The target was a DUF1871 domain-containing protein from unclassified Eubacteriales.

Target sequence: MNNVKIIINEWDPIGVISYAPENTYDQEIKIVCKYLKDVSSTEQLAERIYETFVKQFGTNIFNKKSEECLSVASKIMSTIKM

Starting antibody Fv, with heavy (H:) and light (L:) chains each numbered sequentially: VH: QVQLQESGPGLVKPSETLSLTCTVSGGSISSSNYWWGWIRQPPGKGLEWIGSILYSGKTHYNPSLKSRVTISVDTSKNQFSLKMNSMTAADTAVYYCARENRVVVELLRGKLRDYDEYWGQGTLVTVSS VL: QSALTQPPSVSGAPGQRVAISCTGSSANIERFNLFHWYQQLPRTAPKLLIYGNSIRPSGVPDRFSGSQSGTSASLVITGLQPEDEADYFCQSLMSKKPHLVFGTGTKVTVL

A model of the two together, with the target as the first chain:
């Protein structure tokens, strides 16, 4: 099971899951999963999440702040704890 | 080319249940990013959204109708259906099925693509004793 | 729940410009809004005319244009033609709830 997909879909940062298909964020999820192999901290993952969504949607559409991205990153890191 | 066709009775008695089916050809209901909907139009009046269904079975309904409406999908037959209980004369309308223009995320990512909205021809349903 | 309000009718002579407003409630509209427009010729199903506020599907003439500001949208027809006589409906997807709301409809009459 892809825990990153579950967490990002629950987060729903664009606010469209209620009327969009479940694969709506799969592009962003794929990018975040690639970063997971290389990040060394929750803060680094949070920055990558922020950058991913800004690149894909722009700041007019993706208006979440770094604190929220840190919370999401924390959840993701908790699921892959070594 | 996608085509939609409504089928079902044209006459329903008061208090009975309307049952309509929409058959989709030239495309698959299982295609992602498309919602499949029912819309009605009383003669000489405007359009009223009844509800929509995704290929997964996820549904949304007009709150004013929700208590008496059920929409279902059969992806193996490439069909989706409407049931509406407790019909009254106020429910007399042309009923349309449609592939709804809800492909929101690609528009939000700025990835424009040419696409069409598809509606069935509509079927008149009269509620009369 | 508020409907999308449109003028009941507008009219113009051939070649003129007409505009149709579509006014939504600010109480339930998401921060960003996407409006669609449909043309309904007599005794036919509605046909998508504009999607995503301003985008024309293939086959829609460039004399049709759409715009959005806040919770409102506008459809403009320039160079009005007799075949443009029809009913026009706006639609919004982008409320907090996943409900489709159609506008009240506008009859365009070509004089």
């Amino acid at each position: 099971m892809n825990n990153v997909k579950i967490i990002i879909n629950e987060w729903d940062p664009i606010g469209v899951i209620s009327y969009a298909p479940e694969n709506t964020y799969d592009q962003e999820i794929k990018i975040v999963c690639k970063y997971l192999k290389d990040v060394s901290s929750t803060e680094q993952l949070a920055e990558r999440i922020y950058e991913t969504f800004v690149k894909q949607f722009g700041t007019n559409i993706f208006n979440k702040k770094s604190e929220e991205c840190l919370s999401v990153a924390s959840k993701i890191m908790s699921t892959i704890k070594m | 080319q996608v085509q939609l066709q409504e089928s079902g009775p044209g006459l329903v008695k008061p208090s009975e249940t309307l049952s309509l089916t929409c058959t989709v050809s030239g495309g698959s209901i299982s295609s992602s990013n498309y919602w499949w909907g029912w819309i009605r139009q009383p003669p000489g009046k405007g359009l009223e959204w009844i509800g929509s269904i995704l290929y997964s079975g996820k549904t949304h309904y007009n709150p004013s109708l929700k208590s008496r409406v059920t929409i279902s999908v059969d992806t193996s037959k490439n069909q989706f259906s409407l049931k509406m209980n407790s019909m009254t004369a106020a429910d007399t309308a042309v009923y349309y099925c449609a592939r709804e223009n809800r492909v929101v995320v690609e528009l939000l990512r700025g990835k424009l693509r040419d696409y069409d909205e598809y509606w069935g021809q509509g079927t008149l349903v009269t509620v009369s004793s | 729940q508020s409907a999308l309000t449109q003028p009941p009718s507008v009219s113009g002579a051939p070649g003129q410009r007409v505009a149709i407003s579509c006014t939504g409630s600010s109480a339930n509209i998401e921060r960003f809004n996407l409006f669609h427009w449909y043309q309904q010729l007599p005794r036919t199903a509605p046909k998508l005319l504009i999607y995503g506020n301003s985008i024309r599907p293939s086959g829609v003439p460039d004399r049709f244009s759409g715009s959005q500001s806040g919770t409102s949208a506008s459809l403009v027809i320039t160079g009005l033609q007799p075949e443009d006589e029809a009913d026009y409906f706006c639609q919004s997807l982008m409320s907090k709830k996943p409900h489709l709301v159609f506008g009240t409809g506008t009859k365009v009459t070509v004089l």

All structures and binding effects described here were computed, and none was measured.

The first candidate, H:Arg102Leu + H:Leu108Asp + H:Arg109Ser, fell far below the starting template in predicted affinity. In the template, H:Leu108 lay against target Phe57 and Ile61, while H:Arg102 grazed Tyr19. H:Arg109, in the same CDR-H3 loop, hydrogen-bonded to the target's Thr24 backbone, rested on Gln27 and Phe57, and formed a salt bridge with Glu28. The candidate could not be placed reliably, so the loss of these contacts was only a likely explanation.

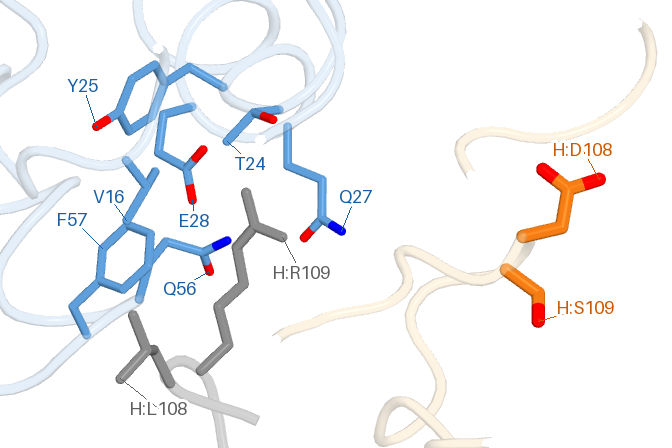
H:Arg109Ser and H:Leu108Asp overlaid on the template pose, with old side chains gray, new ones orange, and target residues including Thr24, Glu28 and Phe57 blue. Only one of the repeated predictions is pictured each time, with dashes for its possible hydrogen bonds; the description keeps to bonds found in a majority of the models.

With H:Val105Ala + H:Arg113Pro + L:Met94Leu, predicted affinity rose, and this became the template. L:Leu94, in CDR-L3, made a backbone hydrogen bond to target Tyr19, which methionine had only brushed. The smaller H:Ala105 kept little of valine's contact with target Thr24 and Phe57, H:Asn33 left Pro21, and neither residue at H:113 engaged the target steadily. No single mutation could be credited.

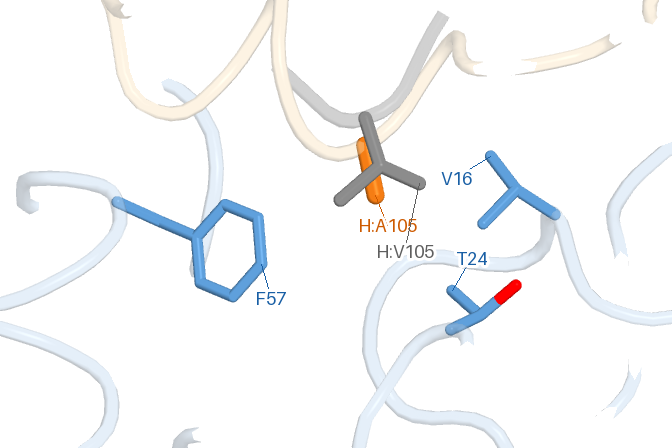
H:Val105Ala beside target Val16, Thr24 and Phe57.

H:Asn33Met + H:Leu108Glu was disfavored by the calculation. In CDR-H1, methionine exchanged a hydrogen bond to target Asn23 for a faint contact with Pro21, while glutamate kept Phe57 but lost Ile61. H:Lys111 gained a hydrogen bond to target Gln27. Placing a charge against nonpolar side chains was a plausible cost, though either mutation could have been responsible.

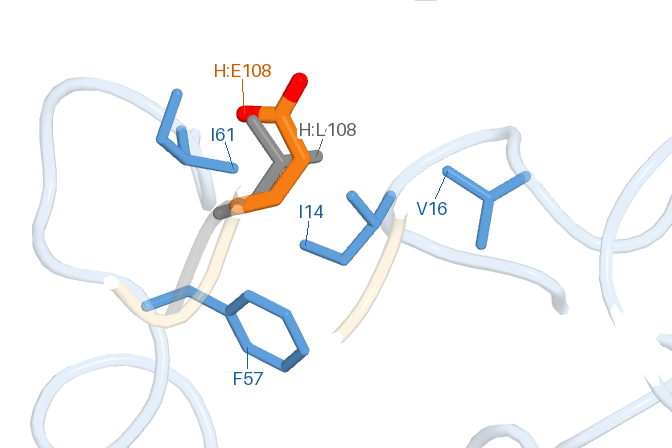
H:Leu108Glu among target Ile14, Val16, Phe57 and Ile61.

L:Phe32Tyr, in CDR-L1, raised predicted affinity and was carried forward. Phenylalanine had rested on target Val16. Tyrosine kept that contact, reached Ile14 and Ile61, and hydrogen-bonded to the Ile14 backbone. Its ring apparently suited the aliphatic patch, while the added hydroxyl gave the main chain a polar partner. Elsewhere, H:Asn33 settled against target Pro21 and Glu22.

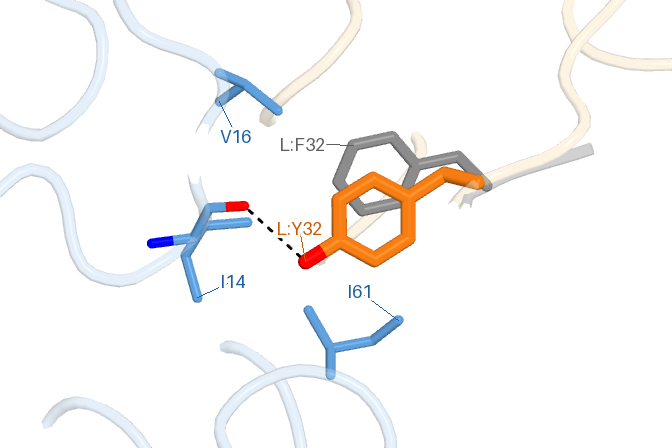
L:Phe32Tyr with target Ile14, Val16 and Ile61.

For H:Arg109Met + L:Pro98Leu, predicted affinity fell sharply. Methionine could reproduce neither arginine's salt bridge to target Glu28 nor its side-chain hydrogen bonding, and the proline replaced had lain against target Ser18 and Tyr19. No dependable pose emerged to show which change mattered more.

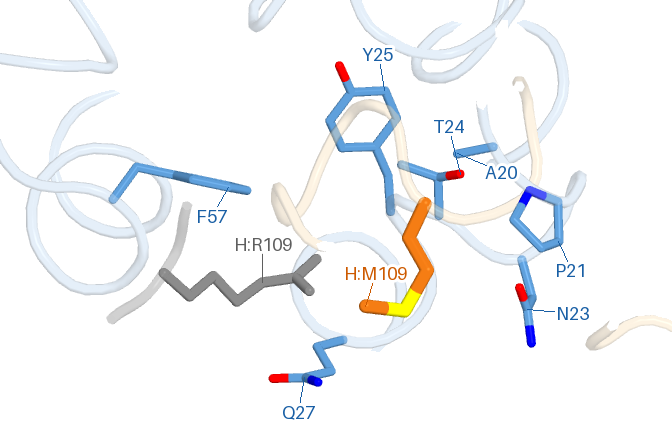
H:Arg109Met overlaid on the template pose near target Thr24, Gln27 and Phe57.

H:Gly110Gln lowered predicted affinity. Neither residue held a lasting target contact, although H:Asn33 shifted from target Pro21 and Glu22 to a hydrogen bond with Asn23. The contacts did not clearly explain the result; CDR-H3 may have needed glycine's conformational freedom.

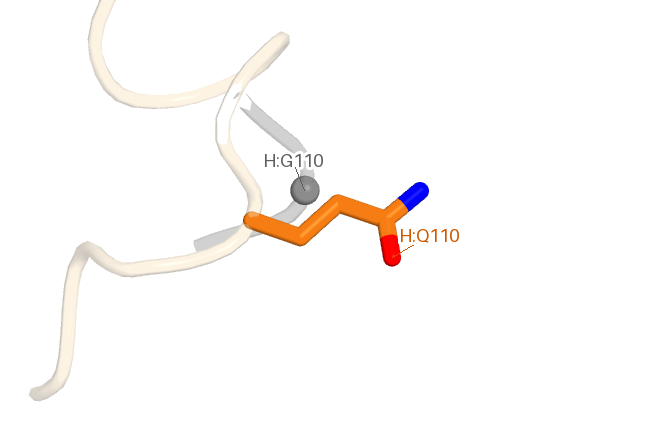
H:Gly110Gln, with no target residue near enough to draw.

The next candidate, L:Tyr32Leu + L:Pro98Phe, was disfavored by the calculation. Leucine retained target Ile61 but lost Val16 and Ile14, including the backbone hydrogen bond. L:Phe98 only skimmed target Tyr19, where proline had fitted against both Ser18 and Tyr19. H:His60 picked up target Ser18, while H:Asn33 left Pro21 and Glu22. A poorer fit at either mutated site could have accounted for the decline.

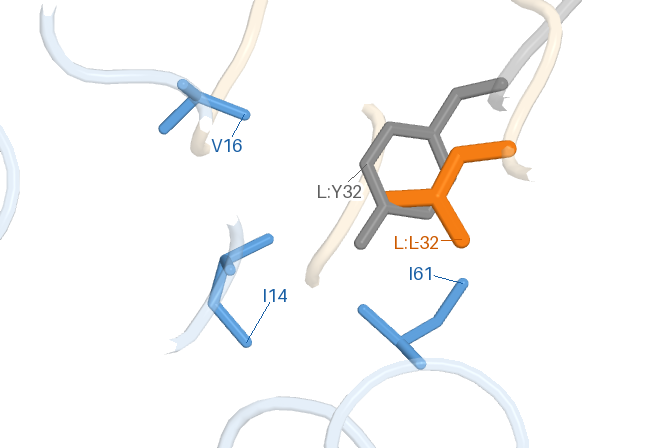
L:Tyr32Leu beside target Ile14, Val16 and Ile61.

H:Val103Asn + H:Lys111Arg was favored by the calculation and became the template. Neither original residue had contacted the target consistently. H:Arg111 now hydrogen-bonded to target Gln27 and Gln56, whereas H:Asn103 merely grazed Pro21, and H:Asn33 traded Pro21 and Glu22 for a hydrogen bond to Asn23. Arginine's broad guanidinium group seemed suited to bridging the glutamines, but its contribution was not isolated.

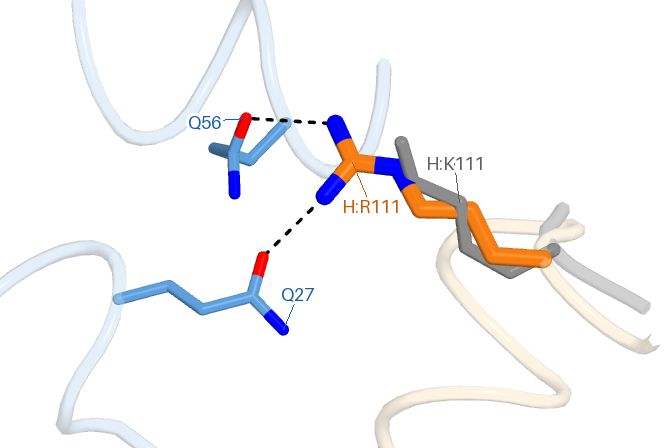
H:Lys111Arg with target Gln27 and Gln56.

H:Arg109Ile caused a large fall in predicted affinity. Isoleucine kept target Phe57 but lost the Glu28 salt bridge, the Thr24 backbone hydrogen bond and the Gln27 contact. The surrounding loop loosened too: H:Ala105 and H:Leu108 left target Phe57, and H:Glu106 lost its hydrogen bond to Gln27. This single mutation suggested that arginine's reach and polar tip anchored the whole segment.

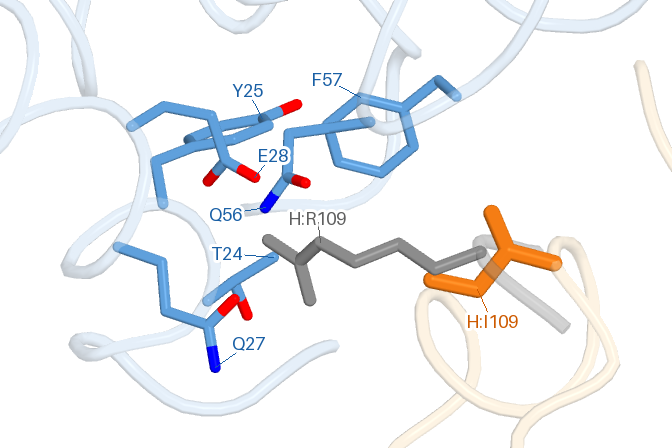
H:Arg109Ile near target Thr24, Gln27, Glu28 and Phe57.

The pair H:Leu54Trp + L:Leu100Phe was strongly disfavored by the calculation. Tryptophan, in CDR-H2, met target Pro21 instead of Glu22, and phenylalanine, in CDR-L3, lost leucine's contact with Tyr19. Although H:His60 gained target Ser18, H:Asn33 lost its bond to Asn23, H:Val104 left Tyr19 and H:Ala105 left Phe57. One or both bulky rings may have displaced neighboring loops.

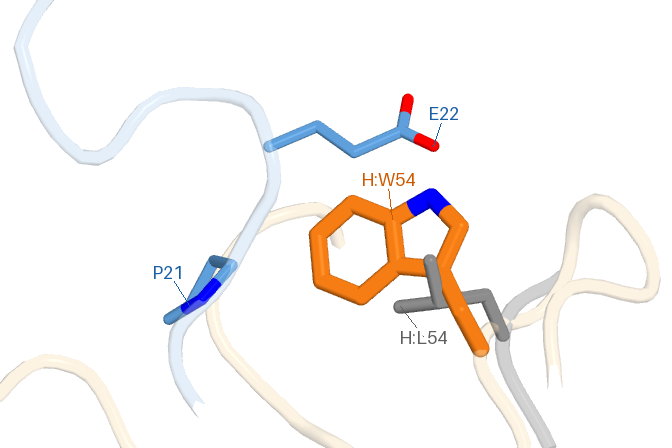
H:Leu54Trp beside target Pro21 and Glu22.

With H:Leu112Arg + L:Pro57Leu, predicted affinity rose, and both mutations entered the template. Neither position, in CDR-H3 and CDR-L2 respectively, engaged the target steadily before or after, and H:Ala105 lost its contact with target Phe57. The contacts did not explain the gain.

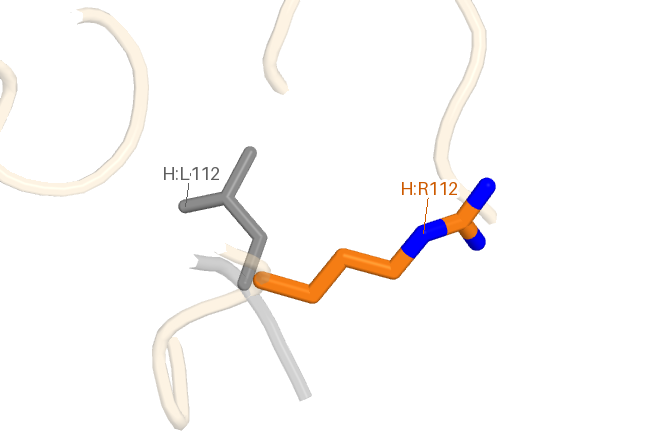
H:Leu112Arg, with no target residue within drawing range.

H:Leu108Asn + L:Leu100Asp sent predicted affinity steeply down. Asparagine still lay against target Phe57 and Ile61, but aspartate lost leucine's contact with Tyr19. Hydrogen bonds to the target backbone also disappeared, from L:Arg31 to Ile14 and Ile61 and from L:Tyr32 to Ile14. Polar groups are costly to strip of water, so even the retained contacts may have been worth less.

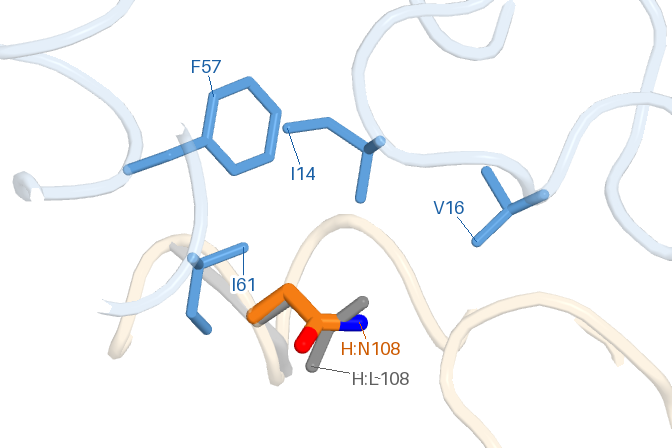
H:Leu108Asn among target Ile14, Val16, Phe57 and Ile61.

L:Lys97Ile left predicted affinity essentially unchanged, and the template kept its lysine. Both side chains only brushed target Ser18 and Tyr19, consistent with a peripheral position where charge mattered little.

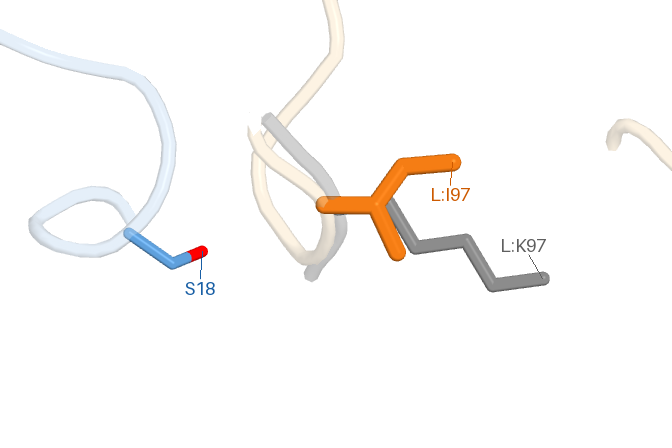
L:Lys97Ile near target Ser18.

The combination H:Arg102Asn + L:Tyr32Gln + L:Pro98His was heavily disfavored by the calculation. H:Arg102 had hydrogen-bonded to the target's Tyr19 backbone and lain along Tyr19 and Pro21; the shorter asparagine only grazed Pro21. L:Gln32 kept just a trace of contact with target Ile61, giving up Val16, Ile14 and the backbone hydrogen bond. At L:98, histidine skimmed target Ser18 and Tyr19 as proline had. H:Trp35 and H:His60 gained target Tyr19, but H:Leu54 left Glu22, H:Val104 left Val16 and L:Arg31 lost its bond to Ile14. The changes at H:102 and L:32 were the likelier causes, though neither was isolated.

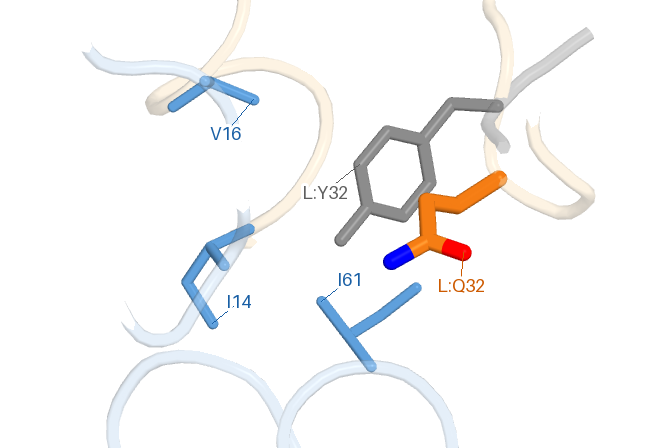
L:Tyr32Gln beside target Ile14, Val16 and Ile61.

After H:Leu108Gln, predicted affinity fell substantially. Glutamine held target Phe57 but not Ile61. L:Arg31 and L:Tyr32 lost their hydrogen bonds to the target's Ile14 backbone, and H:Arg102 left Pro21. New contacts from H:His60 to the target's Ser18 backbone and from L:Pro98 to Tyr19 did not compensate. This candidate isolated H:108 and supported a need for a nonpolar side chain there, in keeping with the aspartate, glutamate and asparagine candidates.

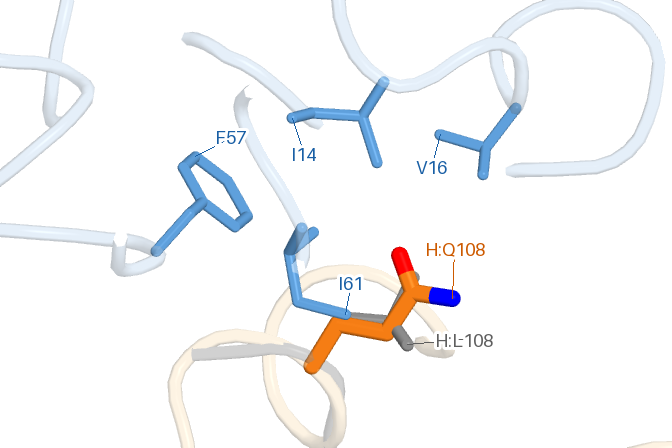
H:Leu108Gln among target Ile14, Val16, Phe57 and Ile61.

H:Arg109Phe brought a large drop in predicted affinity, and its placement on the target was too uncertain to assign contacts. A phenyl ring offered no charge for target Glu28 and no hydrogen-bond donor for the Thr24 backbone. As with isoleucine, nonpolar bulk appeared unable to stand in for arginine.

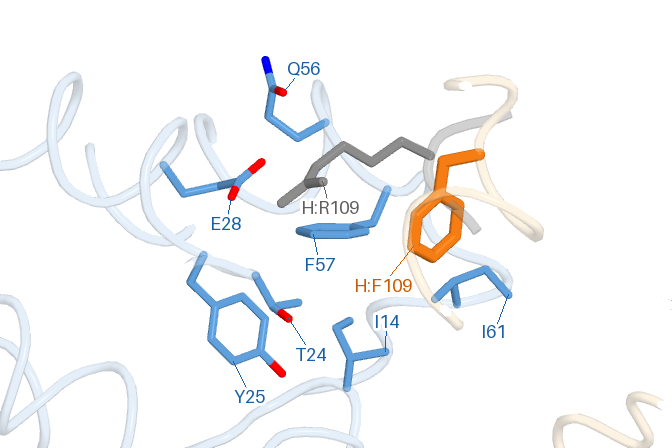
H:Arg109Phe near target Thr24, Glu28 and Phe57.

For H:Gly110Gln + H:Arg111Lys, predicted affinity fell. This time glutamine rested on target Phe57 and made a backbone-to-backbone hydrogen bond with Gln56, but lysine kept neither of arginine's bonds to Gln27 and Gln56. H:Trp35 and H:Asn103 replaced H:Arg102 against target Pro21, and H:Ala105 regained Phe57. The outcome fitted the earlier signs that glycine and arginine suited these positions, without separating their effects.

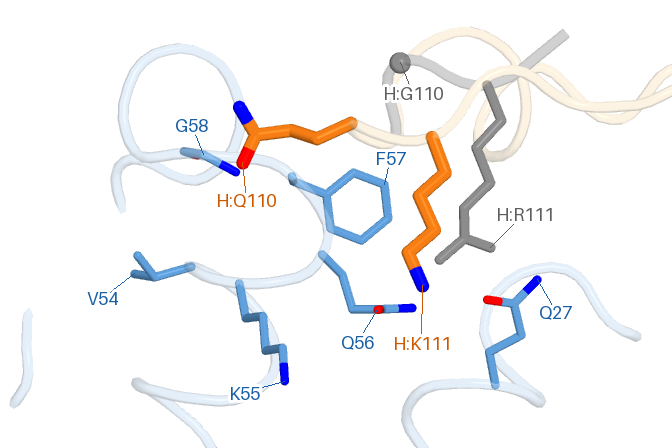
H:Gly110Gln and H:Arg111Lys with target Gln27, Gln56 and Phe57.

H:Asn33Asp + H:Gly110Gln was strongly disfavored by the calculation. Aspartate hydrogen-bonded to target Asn23, on which asparagine had rested, and glutamine found no lasting contact. L:Arg31 exchanged its bond to the target's Ile14 backbone for one to the Asn60 backbone, and L:Leu94 took over from L:Tyr32 against Val16. Glutamine had already been unfavorable alone; a negative charge near target Glu22 may have added to the cost, but the contacts did not establish this.

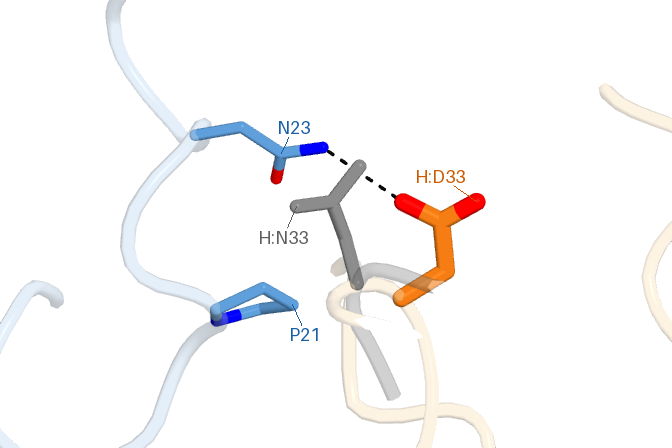
H:Asn33Asp beside target Pro21 and Asn23.

The best design was the template established by H:Leu112Arg + L:Pro57Leu. Relative to the start, it carried H:Val103Asn + H:Val105Ala + H:Lys111Arg + H:Leu112Arg + H:Arg113Pro + L:Phe32Tyr + L:Pro57Leu + L:Met94Leu. Its predicted affinity was far higher, and its interface was modelled with confidence.

Final antibody Fv: VH: QVQLQESGPGLVKPSETLSLTCTVSGGSISSSNYWWGWIRQPPGKGLEWIGSILYSGKTHYNPSLKSRVTISVDTSKNQFSLKMNSMTAADTAVYYCARENRNVAELLRGRRPDYDEYWGQGTLVTVSS VL: QSALTQPPSVSGAPGQRVAISCTGSSANIERYNLFHWYQQLPRTAPKLLIYGNSIRLSGVPDRFSGSQSGTSASLVITGLQPEDEADYFCQSLLSKKPHLVFGTGTKVTVL

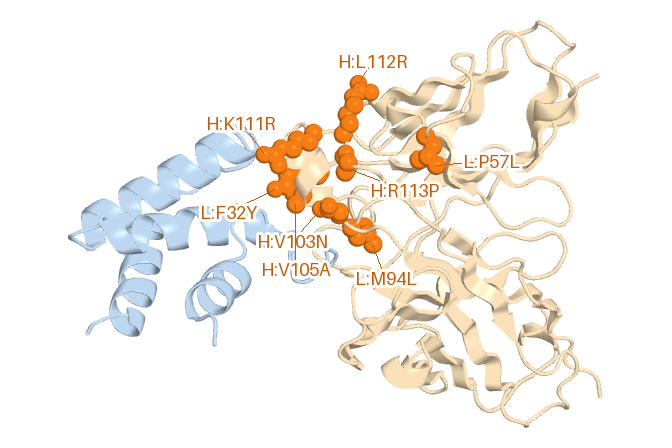
The final complex, with the target pale blue, the binder pale orange and side chains that differ from the start as orange spheres.

The predictions favored a binder anchored by arginine at H:109, reaching target Glu28 and the Thr24 backbone, next to a nonpolar leucine at H:108 covering Phe57 and Ile61. They also favored tyrosine at L:32, with a ring for target Ile14, Val16 and Ile61 and a hydroxyl for the Ile14 backbone. Less certainly, since these positions changed only in combination, they favored arginine at H:111 for target Gln27 and Gln56, and arginine at H:102 with leucine at L:100 for Tyr19. The changes to avoid, by the calculation, were uncharged replacements at H:109, polar or acidic side chains at H:108 and glutamine at H:110. Combinations that removed the ring at L:32 or put bulky aromatics at H:54 and L:100 were disfavored as well.